Nanobody design against a histidine phosphatase family protein

The target is a histidine phosphatase family protein from Gammaproteobacteria, possibly a single domain of a longer chain.

Target sequence: MKHLLIVRHAKSAWSDASLRDFDRPLNKRGEHDAPEMGARLKSRSLVPQQMIASPARRALRTAQLLAAQFDYPVADIEIVDGLYEAGTGDWLALIGALPEALECVLAVGHNPTITELANLLCPAARIDNVPTCGVLHLGYGSTPWCAVAGTRPLEWDFDYPKR

Starting nanobody (VHH): QVQLQESGGGLVQAGGSLRLSCAASGYTFSTNNMGWYRQAPGKEREFVAAITSDGSPYYADSVKGRFTISRDNAKNTVYLQMNSLKPEDTAVYYCAALYYSDGSGFYWGQGTQVTVSS

The predicted pose of the binder on its target:
Amino acid sequence: MKHLLIVRHAKSAWSDASLRDFDRPLNKRGEHDAPEMGARLKSRSLVPQQMIASPARRALRTAQLLAAQFDYPVADIEIVDGLYEAGTGDWLALIGALPEALECVLAVGHNPTITELANLLCPAARIDNVPTCGVLHLGYGSTPWCAVAGTRPLEWDFDYPKR
Amino acid sequence: QVQLQESGGGLVQAGGSLRLSCAASGYTFSTNNMGWYRQAPGKEREFVAAITSDGSPYYADSVKGRFTISRDNAKNTVYLQMNSLKPEDTAVYYCAALYYSDGSGFYWGQGTQVTVSS
Repeated sequence: MKHLLIVRHAKSAWSDASLRDFDRPLNKRGEHDAPEMGARLKSRSLVPQQMIASPARRALRTAQLLAAQFDYPVADIEIVDGLYEAGTGDWLALIGALPEALECVLAVGHNPTITELANLLCPAARIDNVPTCGVLHLGYGSTPWCAVAGTRPLEWDFDYPKR
Repeated sequence: QVQLQESGGGLVQAGGSLRLSCAASGYTFSTNNMGWYRQAPGKEREFVAAITSDGSPYYADSVKGRFTISRDNAKNTVYLQMNSLKPEDTAVYYCAALYYSDGSGFYWGQGTQVTVSS
């Protein structure tokens, strides 16, 4: 079974107007929420073999905090530059390119695209909004990664801070 | 560097057929999956079809039975045969190299316009 974990980055800070959007850090809530969500995923044995993140500071830091919970080396996080301003088509191409040997992949991105992608891949979840550090888990059977975009998941779960 | 060149688009009447081609270079075509996607004006790019390196095809529900994806590894080319075309199939069609090697991103072609008149 293949597991796809789609994550919106944790809550970021807006207090430093001198920072470019790309460089905005997580706030205290985000620094707390990401390890908690990682611990929940670990308790469900949803530990990724590959972690992927947008290069934006808030997304990469979210991935690093999750990685710590998985004992996943932060140096092995795949940074994909195109995810910073990606549309859903770019996400579908990324997912379709995943090596078949991978059975569990976690990727961190941004709204509104993460919410749009969630509803594209799993309309049954009826997700109005993926909140910061929200996690959509999608489980697929024998479906190759290149066909995930054309297949409904066999199982799904949507979790987020304060659930 | 990966280069993808789509061709075969055009104007066709509903019920007609077109065959799209995508020539690929700059990577190991025979070991990688290929895909077709499309984007209508004002919409996000959507999945149409994919073919694995060993030739197994997969389709979006909206095109199953009408479209056929195929590949010719000797020519580094993927094809999309589109039959029984509907006005809803009108879009720019993009070839994608489903290639995950170094984290630099995804590879799209330039696109070819398909217009299906009613």

Numbering runs sequentially along each chain, not by an antibody scheme. The target's site includes a helical surface (G82, L83, T88 to A97), neighbouring strand residues (I52, E78, V80), and the stretch from P144 to G150. It is largely nonpolar, with acidic groups at E78 and D90. The starting binder meets it with its CDR loops and several framework residues.

All structures and changes in binding described here come from computation, not from measurement. Each design is made from the working design, the best up to that point, and compared with it.

1. What does N33L do in CDR1? Prediction: It is predicted to impair binding severely. Binder N33 lies against target C146, and with leucine the complex cannot be modelled reliably. A larger, greasy side chain may not fit here, but there are no new contacts to confirm that. The mutation is dropped.

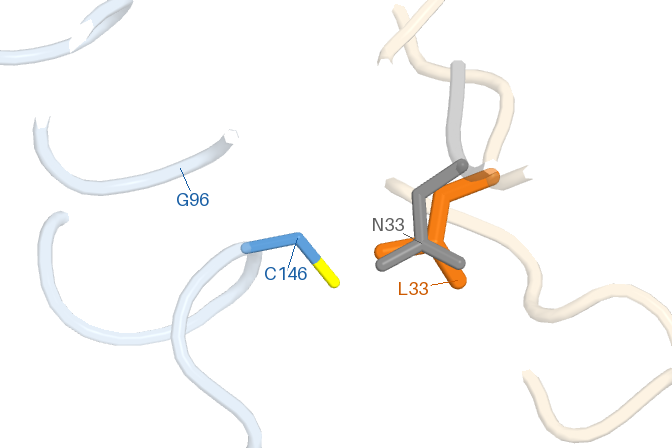
N33L near target G96 and C146, with the old side chain gray, the new one orange and target residues blue. Throughout, dashed lines are the polar contacts of just the one model drawn; only those that persist from model to model count as bonds in the text.

2. How does Y100L in CDR3 fare? Prediction: This design is expected to be a weaker binder. The tyrosine spreads across target I52, E78, L94, A97 and P99, whereas leucine keeps only P99. The backbone hydrogen bond from binder G103 to target E78 also disappears. Leucine probably lacks the reach and breadth to cover this patch, so Y100 stays.

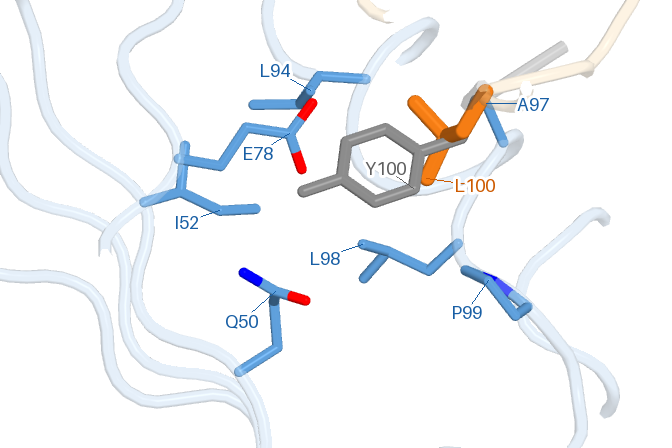
Y100L with target I52, E78, L94, A97 and P99.

3. What follows from A50M in CDR2? Prediction: The design is predicted to bind far worse. Binder A50 rests against target C146, and the methionine variant yields no trustworthy placement. A spot that suits a single methyl group plausibly has no room for a long side chain. Alanine is kept.

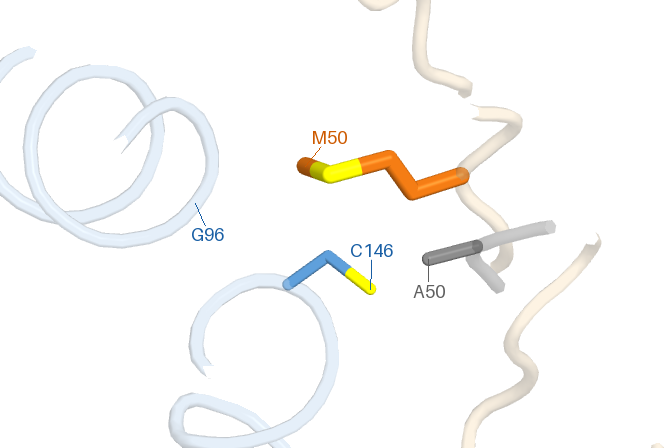
A50M beside target G96 and C146.

4. What is the effect of Y58L in CDR2? Prediction: It gives a much poorer predicted binder. The tyrosine lies on target P144 and A147, while leucine leaves the binder's position uncertain. Aromatic rings often stack well against proline, and a branched aliphatic group may be a poor substitute. The working design is unchanged.

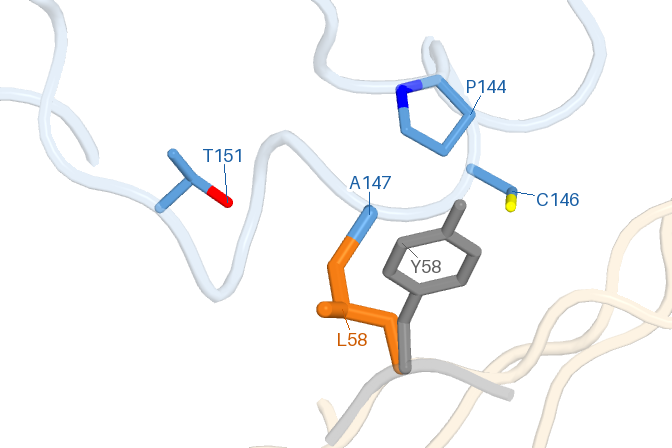
Y58L with target P144, C146, A147 and T151.

5. How does G103F in CDR3 compare? Prediction: It is predicted to improve binding. The glycine's backbone hydrogen bond to target E78 gives way to a ring touching E78, V80 and L94. Binder Y100 loses touch with target E78 and L94, while binder F47 gains target A147. The gain may come from the new packing, from replacing a flexible glycine, or both. G103F enters the working design.

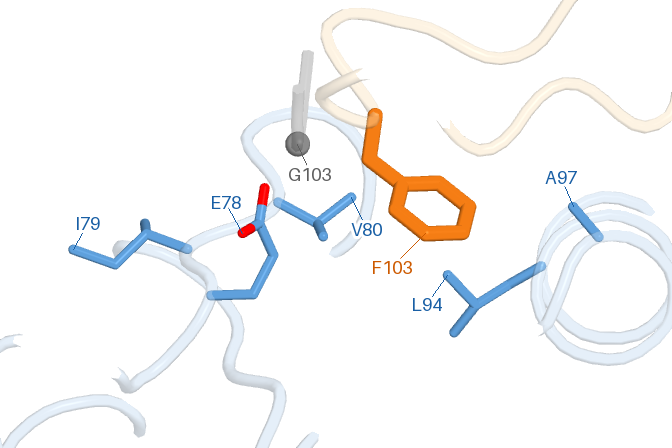
G103F among target E78, V80, L94 and A97.

6. What does F103P do at the same position? Prediction: It is predicted to be harmless, with binding about the same. The ring's contacts with target E78, V80 and L94 are replaced by a hydrogen bond between the backbones of binder P103 and target D81. An aromatic group therefore seems dispensable here, and proline's rigidity may compensate. Without a gain, F103 remains.

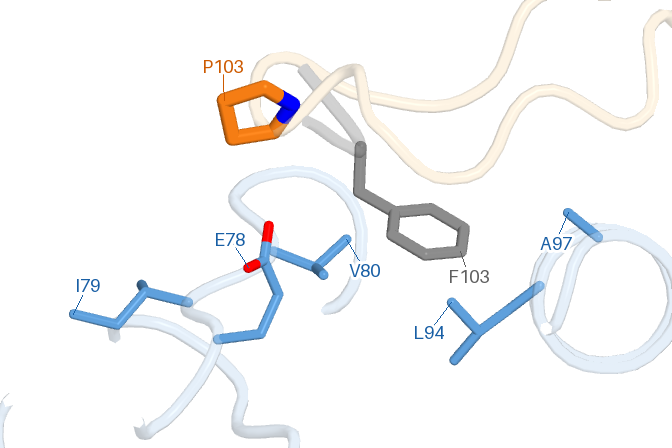
F103P with target E78, I79, V80 and L94.

7. How does F106Y in CDR3 turn out? Prediction: The design is predicted to bind worse. Phenylalanine sits against target V80, G82, D90 and L94. Tyrosine keeps D90 and L94 and adds A93, but leaves V80 and G82. Binder R45 also loses target G89, and binder Y100 loses target L98. The added hydroxyl may be hard to accommodate, shifting the ring. F106 is retained.

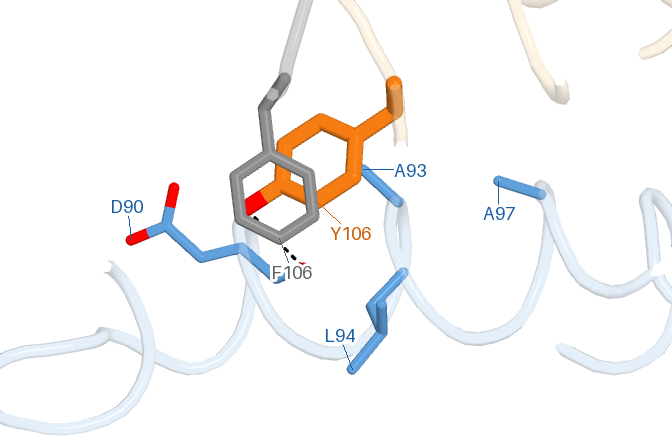
F106Y near target D90, A93, L94 and A97, with the previous binder overlaid on the variant's pose.

8. What comes of N33D + L98I + Y99G, in CDR1 and CDR3? Prediction: Together they are predicted to be very harmful. Beforehand, binder L98 contacts target G96, A97 and C146, while binder N33 and Y99 only graze C146 and A97, respectively. Afterwards, no dependable complex emerges. A new charge, altered branching and a looser backbone arrive together, so their effects cannot be separated. None is kept.

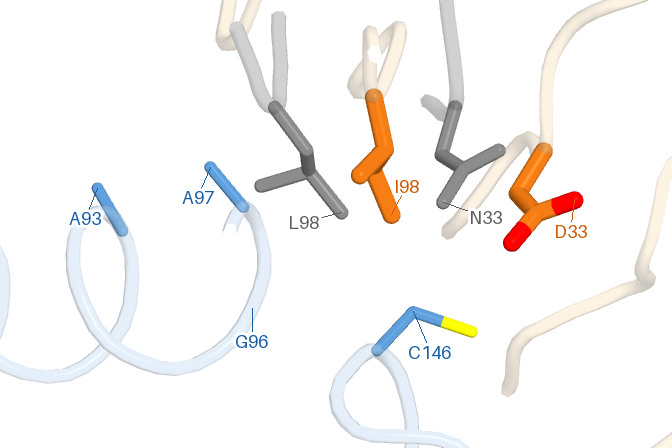
L98I and N33D with target A93, G96, A97 and C146.

9. How does Y58I + Y59T + F106K, in CDR2 and CDR3, perform? Prediction: A far weaker binder is expected. The mutations remove the Y58 ring from target P144 and A147, alter Y59, which skims target G150, and put a charge where F106 meets target V80, G82, D90 and L94. The model finds no reliable arrangement. Losing either well-packed ring could contribute, and all three mutations are discarded.

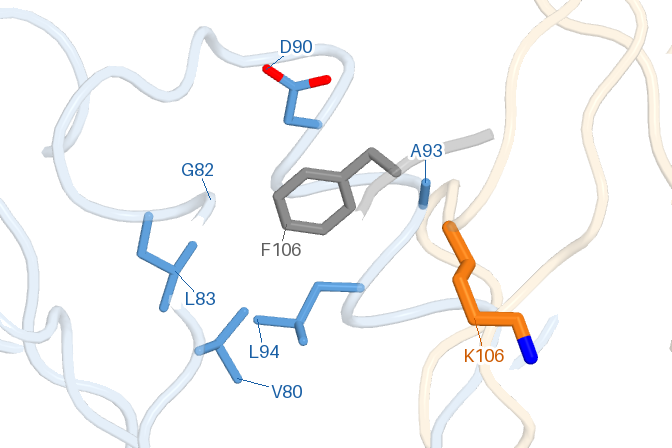
F106K with target V80, G82, D90 and L94, the variant overlaid on the earlier design's pose.

10. What does Y99I + F103Y + S104T do in CDR3? Prediction: The combination is predicted to be helpful. Binder residue 99 brushes target A97 both before and after, and neither serine nor threonine at 104 makes a lasting contact. Y103 only grazes target V80, where F103 lay against E78, V80 and L94. These contacts do not explain the gain, and no single mutation can be credited. All three join the working design.

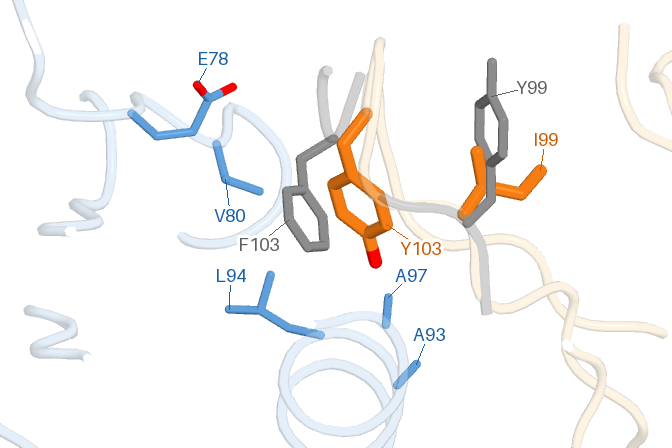
F103Y and Y99I near target E78, V80, L94 and A97.

11. What is the result of F106L in CDR3? Prediction: It is predicted to impair binding. In this background, phenylalanine touches target G82, L83, D90 and L94, and leucine reaches all but L83. Being nonpolar seems insufficient, as the flat ring probably fills the space more completely. The working design keeps F106.

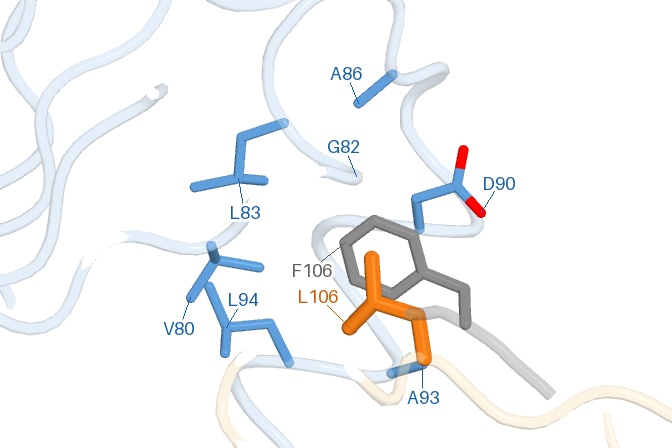
F106L among target G82, L83, D90 and L94.

12. How does Y103P in CDR3 fare? Prediction: It makes a better predicted binder. Tyrosine skims target V80 and proline skims target E78, so direct contact says little. However, binder T104 now hydrogen-bonds to E78 through both backbone and side chain, suggesting that proline favourably shapes the loop. Design 6 differs in both the residue replaced and its neighbours, which may explain why proline gives no gain there. Y103P is carried forward.

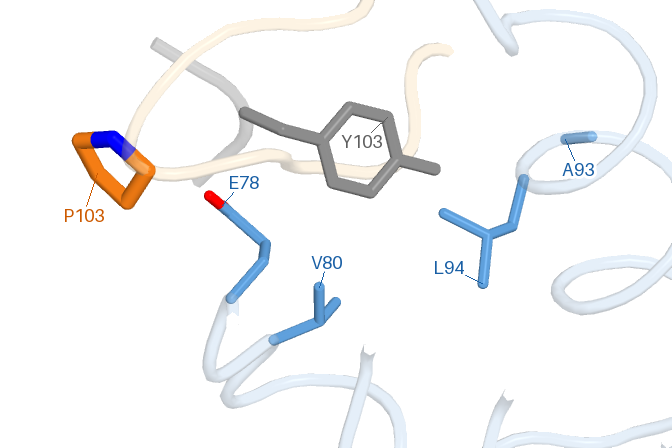
Y103P with target E78, V80, A93 and L94.

13. What follows from Y58I + Y59I + F106Y, in CDR2 and CDR3? Prediction: This design is predicted to bind much worse. The binder docks differently, with I58 keeping target P144 but losing A147, and residue 59 losing its faint contact with G150. Residue 106 leaves target V80, G82, L83, D90 and L94 for A147, A149 and G150, and hydrogen-bonds to the C146 backbone. These new contacts apparently do not replace the old fit. Blame cannot be divided among the mutations, and all are dropped.

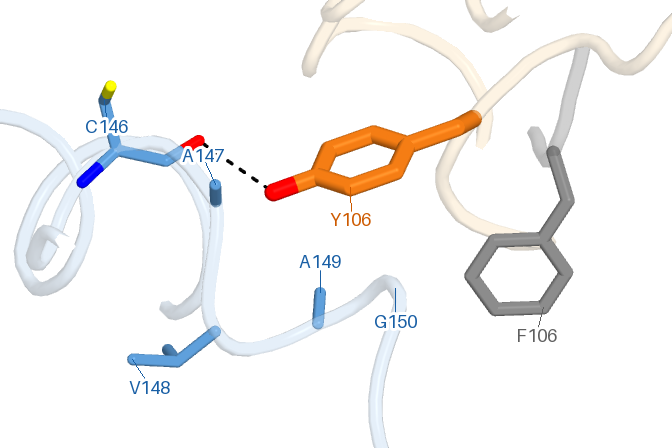
F106Y near target C146, A147, A149 and G150, with the previous binder overlaid on the variant's pose.

14. What does F106D do in CDR3? Prediction: It is predicted to be highly harmful. The ring's contacts with target V80, G82, L83, D90 and L94 vanish, aspartate finds no stable partner, and the binder shifts. A short acidic group is probably ill suited to a mostly nonpolar hollow bordered by the acidic D90. Phenylalanine stays.

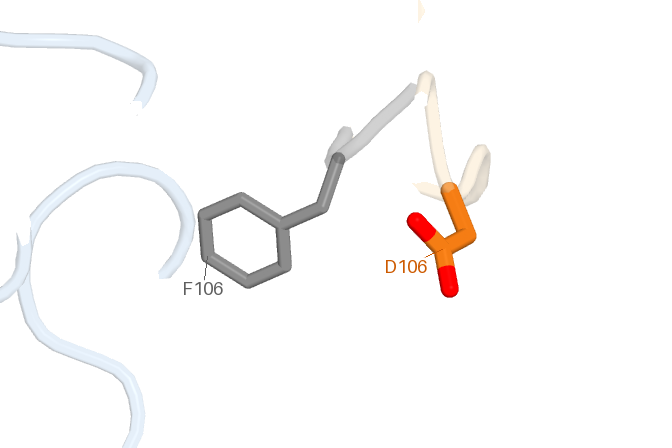
F106D, with the previous binder overlaid on the variant's pose.

15. How does T104I in CDR3 compare? Prediction: The result is a far poorer predicted binder. Threonine's backbone and side-chain hydrogen bonds to target E78 are lost, and isoleucine ends up against target G89 in a rearranged complex. Both residues branch at the beta carbon, so the missing hydroxyl is a likely cause, though extra bulk may contribute. T104 is kept.

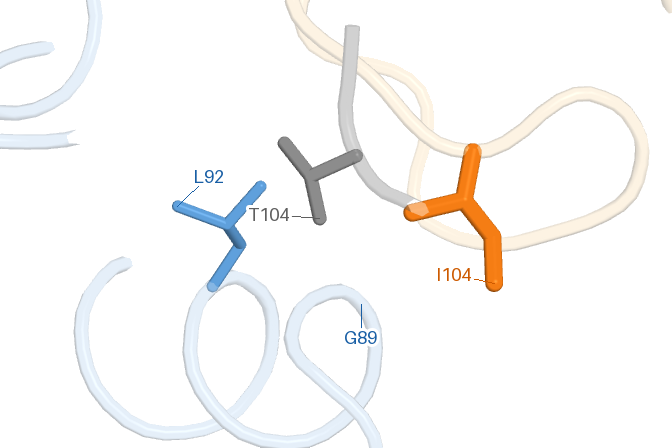
T104I near target G89 and L92, with the previous binder overlaid on the variant's pose.

16. What is the effect of L98I in CDR3? Prediction: It is predicted to impair binding sharply. Binder L98 nestles against target A93, G96 and A97, whereas isoleucine meets C146 in another binding orientation. The two are isomers, so shape is the likely issue, with branching nearer the backbone fitting this helix face poorly. This may also account for part of design 8's outcome. Leucine remains.

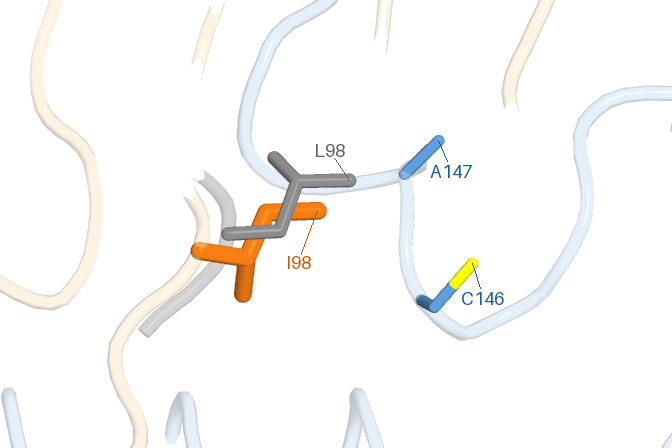
L98I near target C146 and A147, with the previous binder overlaid on the variant's pose.

17. How does Y100M in CDR3 turn out? Prediction: It is expected to be a much weaker binder. Tyrosine covers target I52, L94, A97, L98 and P99, while methionine touches only A93 as the binder repositions. Together with design 2, this suggests that the patch needs a broad ring more than an aliphatic chain. The mutation is not adopted.

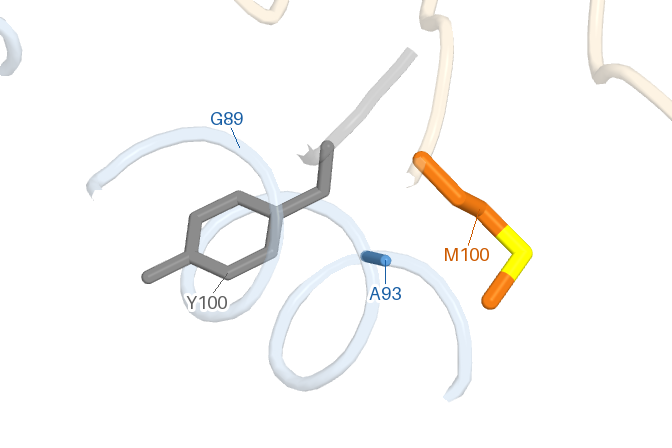
Y100M near target G89 and A93, with the previous binder overlaid on the variant's pose.

The best overall is design 12, which differs from the start by Y99I + G103P + S104T. It is predicted to bind far better than the starting nanobody, and its interface is modelled with confidence.

Final sequence: QVQLQESGGGLVQAGGSLRLSCAASGYTFSTNNMGWYRQAPGKEREFVAAITSDGSPYYADSVKGRFTISRDNAKNTVYLQMNSLKPEDTAVYYCAALIYSDPTGFYWGQGTQVTVSS

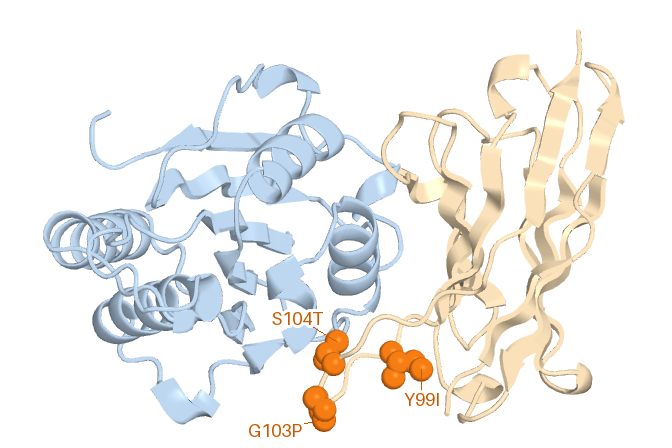
The whole final complex, with the target pale blue, the binder pale orange and side chains that differ from the start as orange spheres.

What does this target want from a binder? The predictions favor closely fitted nonpolar side chains in CDR3: leucine at 98 against target A93, G96 and A97, tyrosine at 100 over the patch around target I52, L94 and P99, and phenylalanine at 106 between target V80, L83, D90 and L94. Beside these, they favor proline at 103 together with threonine at 104, which hydrogen-bonds to target E78.

Elsewhere they favor keeping binder N33, a small A50 against target C146, and the Y58 ring on target P144 and A147. The framework contributes modelled contacts that no mutation tests, including Y37 with target L92, F47 with target A147, A149 and G150, and hydrogen bonds from E44 to target T88 and from W108 to target D90.

The predictions argue against added bulk at binder positions 33 and 50, aliphatic replacements for the rings at 58, 100 and 106, a hydroxyl or charge at 106, and isoleucine at 98 or 104.